# Fitting an antibody to a Bacteroidaceae lipoprotein chaperone

The site on this Bacteroidaceae lipoprotein chaperone poses a problem of mixed chemistry. Nonpolar side chains from helices and strands lie among acidic residues, exposed backbone and a loop bearing lysines. A binder has to cover the greasy surfaces while finding partners for the polar groups it takes out of water.

Target sequence: MNIRYLTVISLLLATLQCFGQKDAKARQVLDAMAAEYDKAAGTEIVFDGSVKGTIALKGNKFVLDCGGIKSWFDGETLWSYVEDNEEVNVSSPTAEEIQSINPYAMIGMYRNGFNYSYAGTKSRSGMMCKDIVLRPEKKQDIKEITISVNNRMQPVYVKLESNSGDAQEFTVKEYRTLNLADSFFKFDRKKYPNAEIIDLR

Starting antibody Fv: VH: QVQLVQSGAEVKKPGSSVKVSCKASGYSLFLGSIEWVRQAPGQGLEWMGIILTNSGETDYNQRFKGRVTITADESTSTAYMELSSLRSEDTAVYYCARKGLFGPPTNDLWGQGTLVTVSS VL: DIVMTQTPLSLSVTPGQPASISCRSSQSLVDSDGDTYLHWYLQKPGQSPQLLIYEVSNRFSGVPDRFSGSGSGTDFTLKISRVEAEDVGVYYCMQGLERPITFGQGTKLEIK

HC and LC mark residues of the antibody's heavy and light chains, numbered sequentially along each chain rather than by an antibody convention. All structures and changes in binding described here are computed predictions, not measurements. Each mutant is made from the reference, the best design so far, and compared with it.

## LC Y37D

For the LC Y37D mutant, the predicted strength of binding grows. LC Tyr37, in CDR-L1, hydrogen bonds to target Lys139, whereas the shorter aspartate makes no lasting contact. Elsewhere, HC Val2 stops resting against target Glu97.

These losses do not explain the gain. One possibility is electrostatic: LC Asp31 and Asp35 already pair with target Lys139, and another negative charge nearby could attract the lysine without touching it. This mutant becomes the reference.

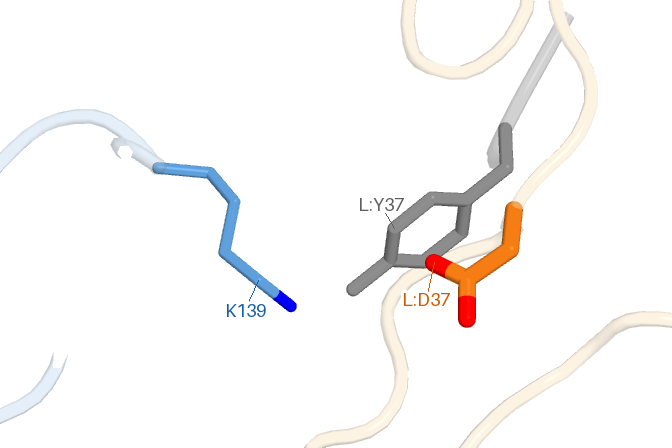
LC Y37D beside target Lys139, with the old side chain in gray, the new one in orange and the target in blue. These views use one predicted model apiece and draw its polar contacts as dashes; some don't hold up in repeat predictions, and the text doesn't count them.

## HC T53N

With the replacement HC T53N, the antibody is expected to bind about as strongly as before. HC Thr53, in CDR-H2, only grazes target Asp166. The asparagine mutant forms a backbone hydrogen bond to that residue, and HC Val2 regains its contact with target Glu97. A new hydrogen bond often just repays the cost of displacing water, which may be the case here. The reference is unchanged.

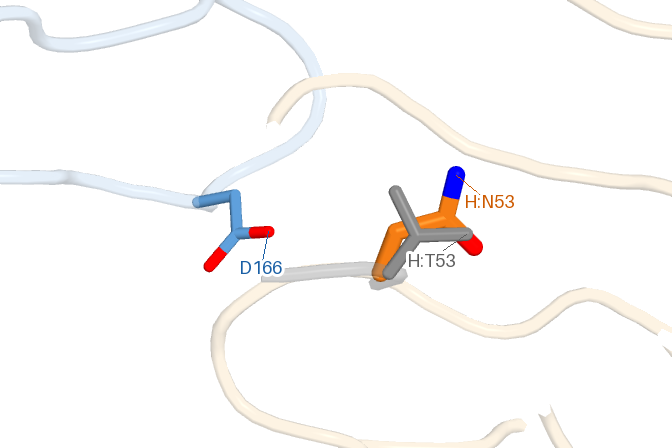
HC T53N next to target Asp166.

## HC F30Y and HC L101K

Modelling HC F30Y with HC L101K places the pair below the reference. In CDR-H1, HC Tyr30 keeps the phenylalanine's backbone hydrogen bond to target Gln168. In CDR-H3, HC Lys101 keeps the leucine's backbone pairing and packing with target Ile142.

The differences lie elsewhere. HC Asn54 gains a hydrogen bond to target Ser50, but HC Leu31 leaves target Leu160, HC Phe102 leaves target Met106, and LC Asp33 loses its salt bridge to target Lys139. Added polarity may disturb the surrounding nonpolar packing, though neither replacement can be blamed individually. Both are dropped.

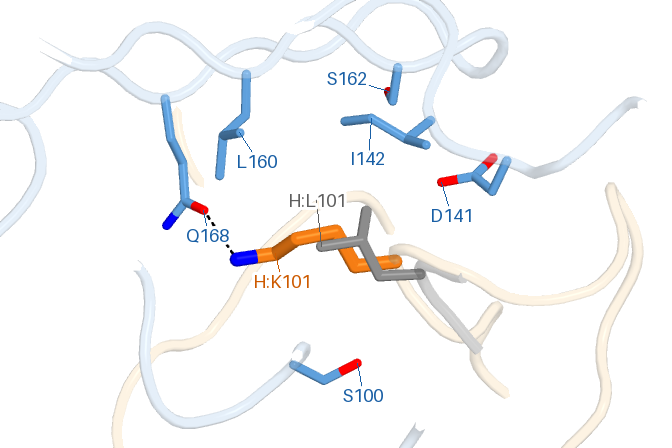
HC L101K among target Ser100, Asp141, Ile142 and Leu160.

## HC S55R and HC F102V

For HC S55R with HC F102V, the prediction is a large impairment. In the reference, HC Ser55 of CDR-H2 hydrogen bonds to target Asp166 through both backbone and side chain. HC Phe102 of CDR-H3 nestles among target Gln99, Ser100, Met106, Met109, Phe114, Ile142 and Ile145.

The mutant cannot be placed reliably on the target, so its contacts are unknown. Valine is plausibly too small for this largely nonpolar pocket, and arginine may crowd the serine's position. Neither is kept.

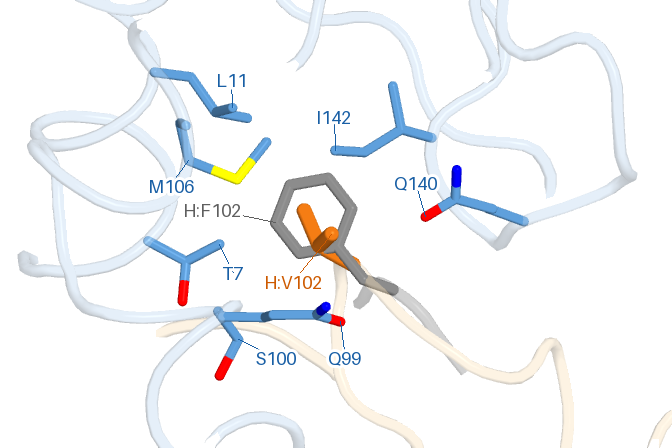
HC F102V with target residues including Gln99, Ser100, Met106 and Ile142.

## HC S33P

With HC S33P introduced in CDR-H1, the computed affinity falls. The serine only brushes target Ser164, and the proline lies just as loosely against target Ser164 and Asp166. Their neighbors change more: HC Leu29 gains packing with target Phe47 and Phe170, while HC Leu31 loses target Leu160 and Gln168, and HC Leu52 loses target Ser164. Proline restricts the backbone and may reshape the loop at a net cost in this setting. The reference stands.

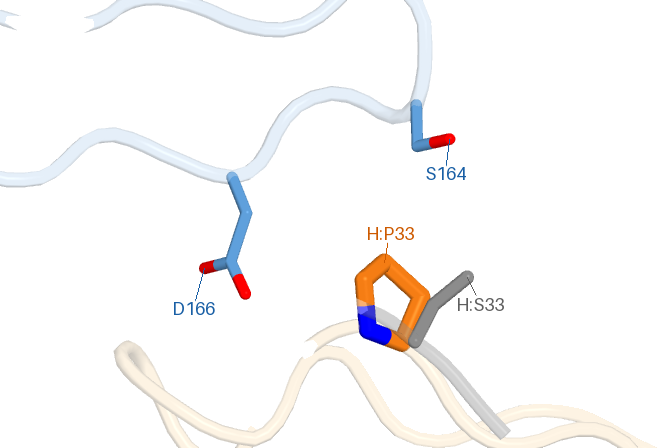
HC S33P near target Ser164 and Asp166.

## HC L52R

The HC L52R mutant is predicted to bind far less tightly than the reference. HC Leu52, in CDR-H2, lies across target Ser164, Gly165 and Asp166. Arginine hydrogen bonds to that serine and forms a salt bridge with the aspartate, but the backbones of HC Asn54 and Ser55 let go of target Asp166. HC Asn54 also loses its bond to the backbone of target Ala167.

The new ion pair apparently costs a more valuable hydrogen bond network, so leucine stays.

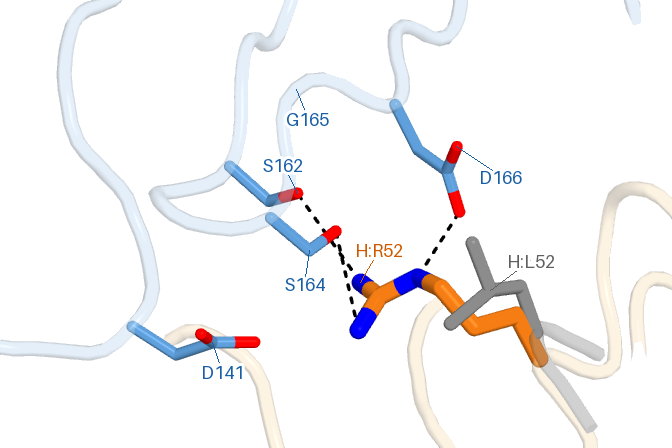
HC L52R beside target Ser164, Gly165 and Asp166.

## HC P104Y and HC P105K

For the mutant combining HC P104Y and HC P105K, the predicted strength of binding shrinks sharply. In the reference CDR-H3, HC Pro104 makes marginal contact with target Asp141, and HC Pro105 rests on target Lys139 and Gln140. The mutant yields no trustworthy bound arrangement.

Removing both prolines may loosen the loop, and the new lysine could be repelled by target Lys139, but these effects cannot be separated. Both prolines are retained.

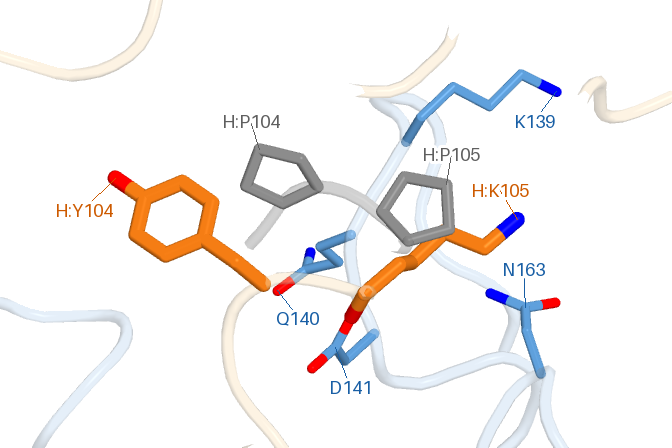
HC P104Y and HC P105K with target Lys139, Gln140, Asp141 and Asn163.

## HC S33P and HC T53R

If the antibody carries both HC S33P and HC T53R, it is expected to bind more strongly. Glancing contacts become firmer: HC Pro33 packs against target Ser164, and the backbone of HC Arg53 bonds to target Asp166. HC Ser28 and Leu29 gain hydrogen bonds to the backbone of target Ser100, and HC Leu29 also bonds to target Gln168. HC Leu31 again loses target Leu160 and Gln168, and HC Asn54 loses target Ala167.

Proline alone is unfavorable on the same reference, so adding arginine makes the difference. Whether arginine needs the proline is untested. Its backbone bond is unlikely to be the whole reason, since HC T53N makes that bond without benefit. Both replacements join LC Y37D in the reference.

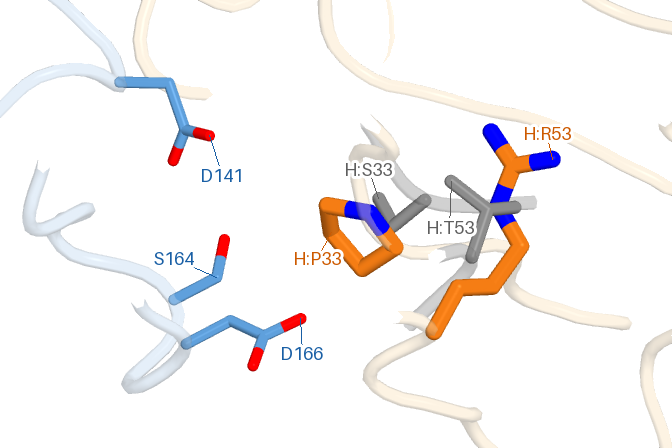
HC S33P and HC T53R with target Asp141, Ser164 and Asp166.

## HC L29Y and LC D35Y

The computed comparison puts HC L29Y with LC D35Y level with the reference. HC Leu29, in CDR-H1, contacts target Leu64, Ile101, Pro103 and Phe170, while its backbone bonds to target Ser100 and Gln168. Tyrosine instead lies against target Val51 and Cys66.

In CDR-L1, LC Tyr35 trades the aspartate's salt bridge with target Lys139 for a hydrogen bond to the backbone of target Glu137 and added packing with target Lys138. Other links disappear, including the salt bridge from LC Asp33 to target Lys139. Gains and losses seem to cancel, and neither replacement is adopted.

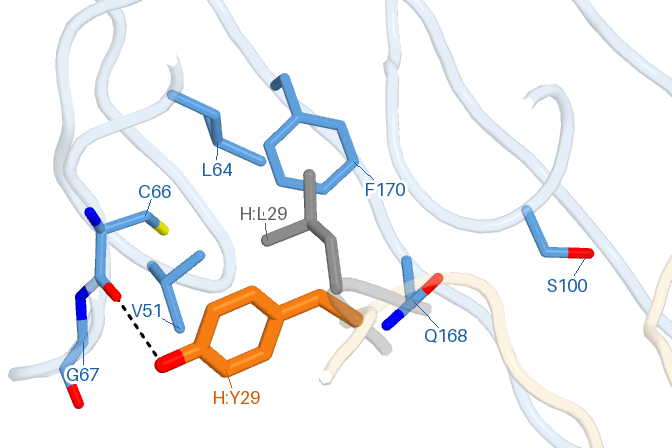
HC L29Y among target Val51, Leu64, Cys66 and Phe170.

## HC F30Q

HC F30Q is predicted to be a wash. HC Phe30 packs against target Leu160 and pairs its backbone with target Ser100, whereas glutamine merely skims target Val51 and Gln168. HC Ser28 and Leu29 lose their hydrogen bonds too. In return, HC Leu31 recovers target Gln168, HC Asn54 recovers target Ala167, and HC Ser75 bonds to target Asp84. CDR-H1 appears able to settle in several comparable ways. The reference keeps phenylalanine.

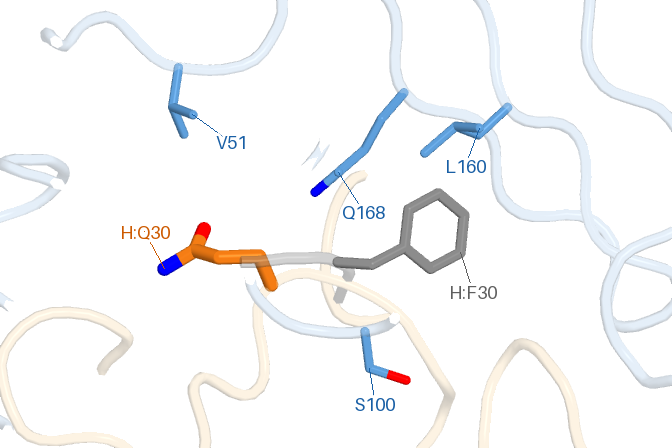
HC F30Q with target Val51, Ser100, Leu160 and Gln168.

## HC L29Y

With HC L29Y introduced alone, the modelled affinity holds steady. This time tyrosine preserves the leucine's backbone bonds and its packing with target Ile101, Pro103 and Phe170, though not Leu64. Elsewhere, HC Asn54 exchanges contacts with target Asp166 for a bond to target Ala167, and HC Gln1 releases target Glu97. The patch seems to accept either bulky side chain, and the reference remains as it is.

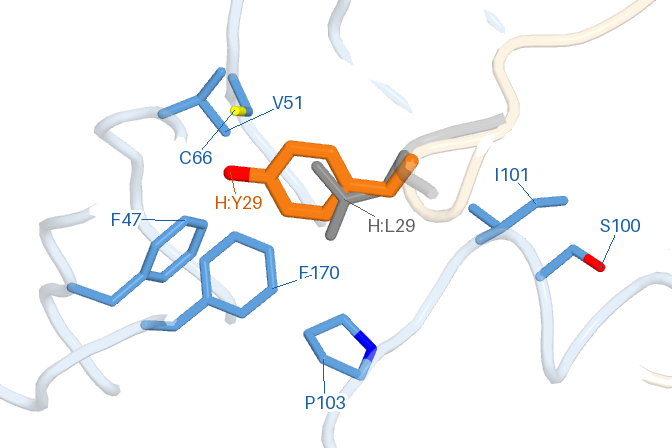
HC L29Y beside target Ser100, Ile101, Pro103 and Phe170.

## LC R99P

The LC R99P mutant is expected to bind about as well as the reference. LC Arg99, in CDR-L3, donates a hydrogen bond to the backbone of target Ser164, and proline has no persistent contact. A bond from a long, flexible side chain may be worth little once the cost of ordering it is paid. The replacement is not carried forward.

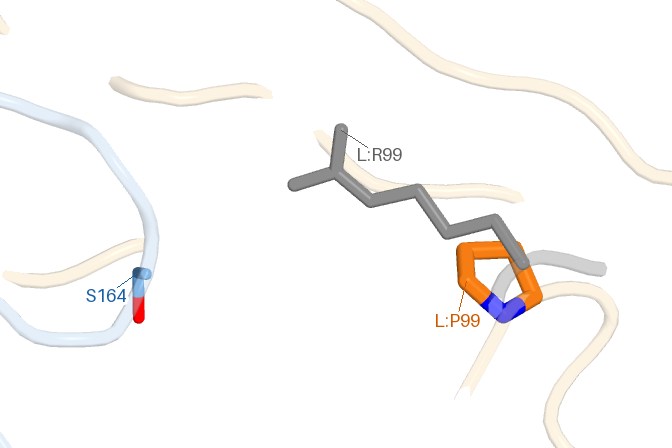
LC R99P near target Ser164.

## HC G100L

For the HC G100L mutant, the computed strength of binding increases. HC Gly100, in CDR-H3, scarcely reaches target Asp141, while leucine packs against target Glu96 and Glu97 on a helix. Glutamate has nonpolar methylene groups beneath its charged tip, and covering them plausibly helps. Replacing glycine may also steady the loop.

Farther away, HC Gln1 moves its bond from target Glu97 to Ser92, HC Leu31 regains target Gln168, and HC Asn54 trades contacts with target Asp166 for a bond to Ala167. This mutant becomes the reference.

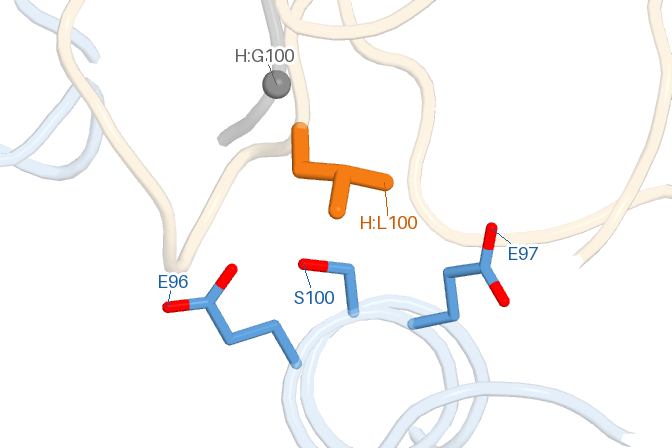
HC G100L with target Glu96, Glu97 and Ser100.

## HC R98K and HC P104R

Given HC R98K and HC P104R, both in CDR-H3, the antibody is predicted to bind much less strongly. HC Arg98 lies against target Glu97 and forms a salt bridge with it, and lysine maintains neither interaction. HC Arg104 reaches target Glu96 for a salt bridge where proline had no stable contact.

The whole antibody also shifts. CDR-H1 finds new contacts, but HC Lys23 loses target Glu87, HC Ser25 loses target Leu200, and HC Phe30 loses target Phe170. Either replacement could drive this movement, and both are discarded.

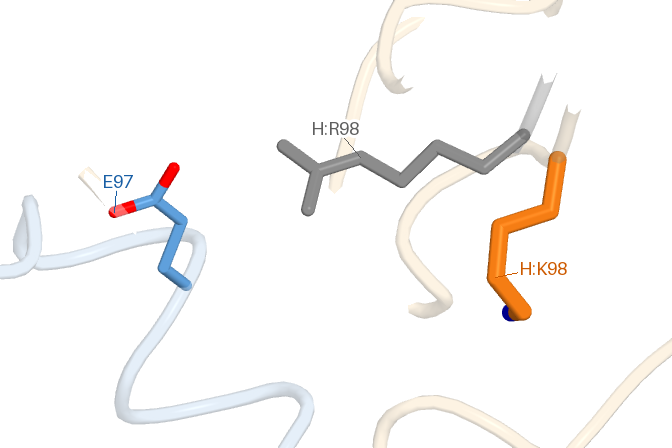
HC R98K beside target Glu97.

## LC Y54Q

Modelling places LC Y54Q far below the reference. LC Tyr54 is a framework residue, yet it both hydrogen bonds to target Lys138 and lies against it. Glutamine does neither, presumably lacking the ring's reach and flat surface.

LC Asp37 gains a salt bridge to target Lys139 and HC Leu101 meets target Asp141, but HC Arg98 loses its hold on target Glu97, suggesting that the disturbance crosses to the other chain. Tyrosine stays.

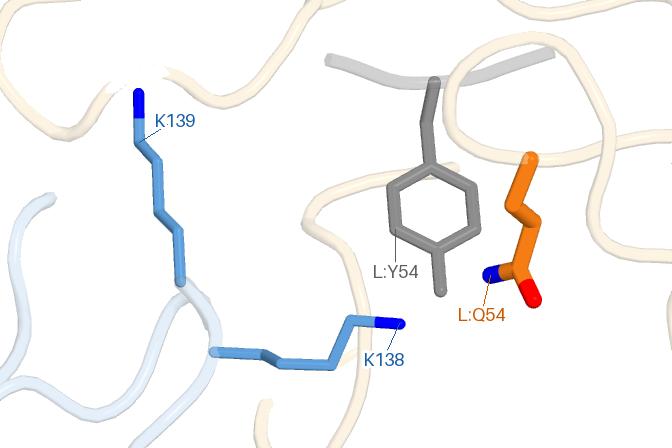
LC Y54Q with target Lys138 and Lys139.

## HC R98N

For HC R98N, the prediction is an impairment. The short, neutral asparagine gives up the arginine's packing and salt bridge with target Glu97. Some contacts appear elsewhere, such as backbone pairing of HC Leu101 with target Asp141, but HC Lys23 and Ser25 again lose target Glu87 and Leu200. This single replacement supports the inference that HC Arg98 matters in its own right, perhaps by helping to orient the heavy chain. The reference is retained.

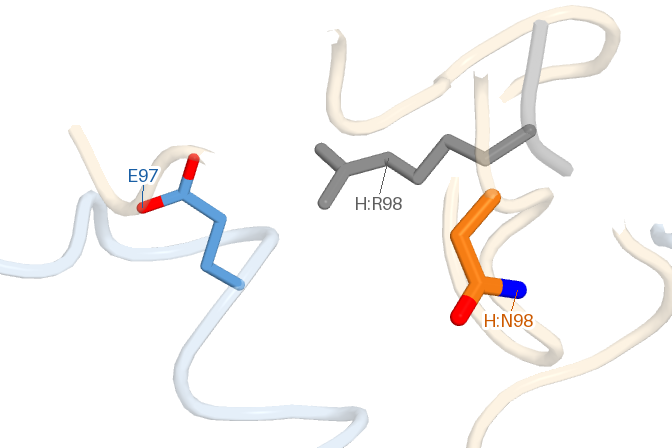
HC R98N beside target Glu97.

## The resulting design

The best design carries LC Y37D, HC S33P, HC T53R and HC G100L. It is predicted to bind far better than the starting antibody, and its interface is modelled with confidence.

Final sequence: VH: QVQLVQSGAEVKKPGSSVKVSCKASGYSLFLGPIEWVRQAPGQGLEWMGIILRNSGETDYNQRFKGRVTITADESTSTAYMELSSLRSEDTAVYYCARKLLFGPPTNDLWGQGTLVTVSS VL: DIVMTQTPLSLSVTPGQPASISCRSSQSLVDSDGDTDLHWYLQKPGQSPQLLIYEVSNRFSGVPDRFSGSGSGTDFTLKISRVEAEDVGVYYCMQGLERPITFGQGTKLEIK

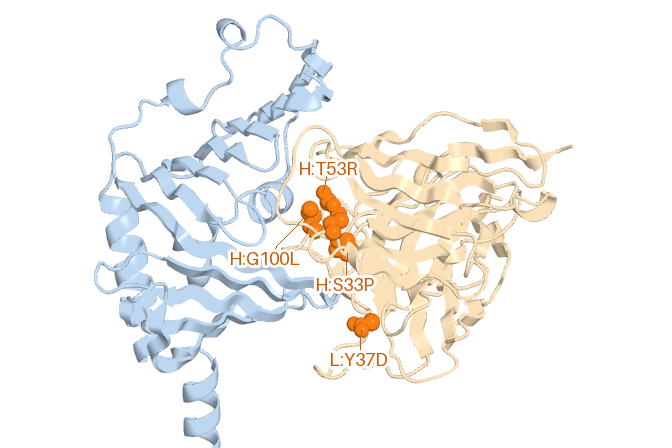
The whole final complex, with the target in pale blue, the antibody in pale orange and the side chains that differ from the start as orange spheres.

## What this target wants from a binder

The predictions favor a CDR-H3 with a nonpolar center: HC Leu100 against target Glu96 and Glu97, HC Leu101 against target Ile142, and aromatic HC Phe102 in the pocket around target Met109 and Phe114. Beside them, they favor HC Arg98 paired with target Glu97, and prolines at HC 104 and 105. The evidence for HC 101, 102, 104 and 105 comes only from contacts and double mutants.

Around target Asp166, they favor nonpolar HC Leu52, intact hydrogen bonds from HC Asn54 and Ser55, and HC Pro33 when accompanied by HC Arg53. Target Lys138 is best met by the ring of LC Tyr54, and target Lys139 by an acidic CDR-L1 that includes LC Asp37. HC 29, HC 30 and LC 99 tolerate the replacements tried.

The predictions argue against trimming well-seated side chains, and against adding a salt bridge at the expense of existing backbone bonds or the antibody's overall placement.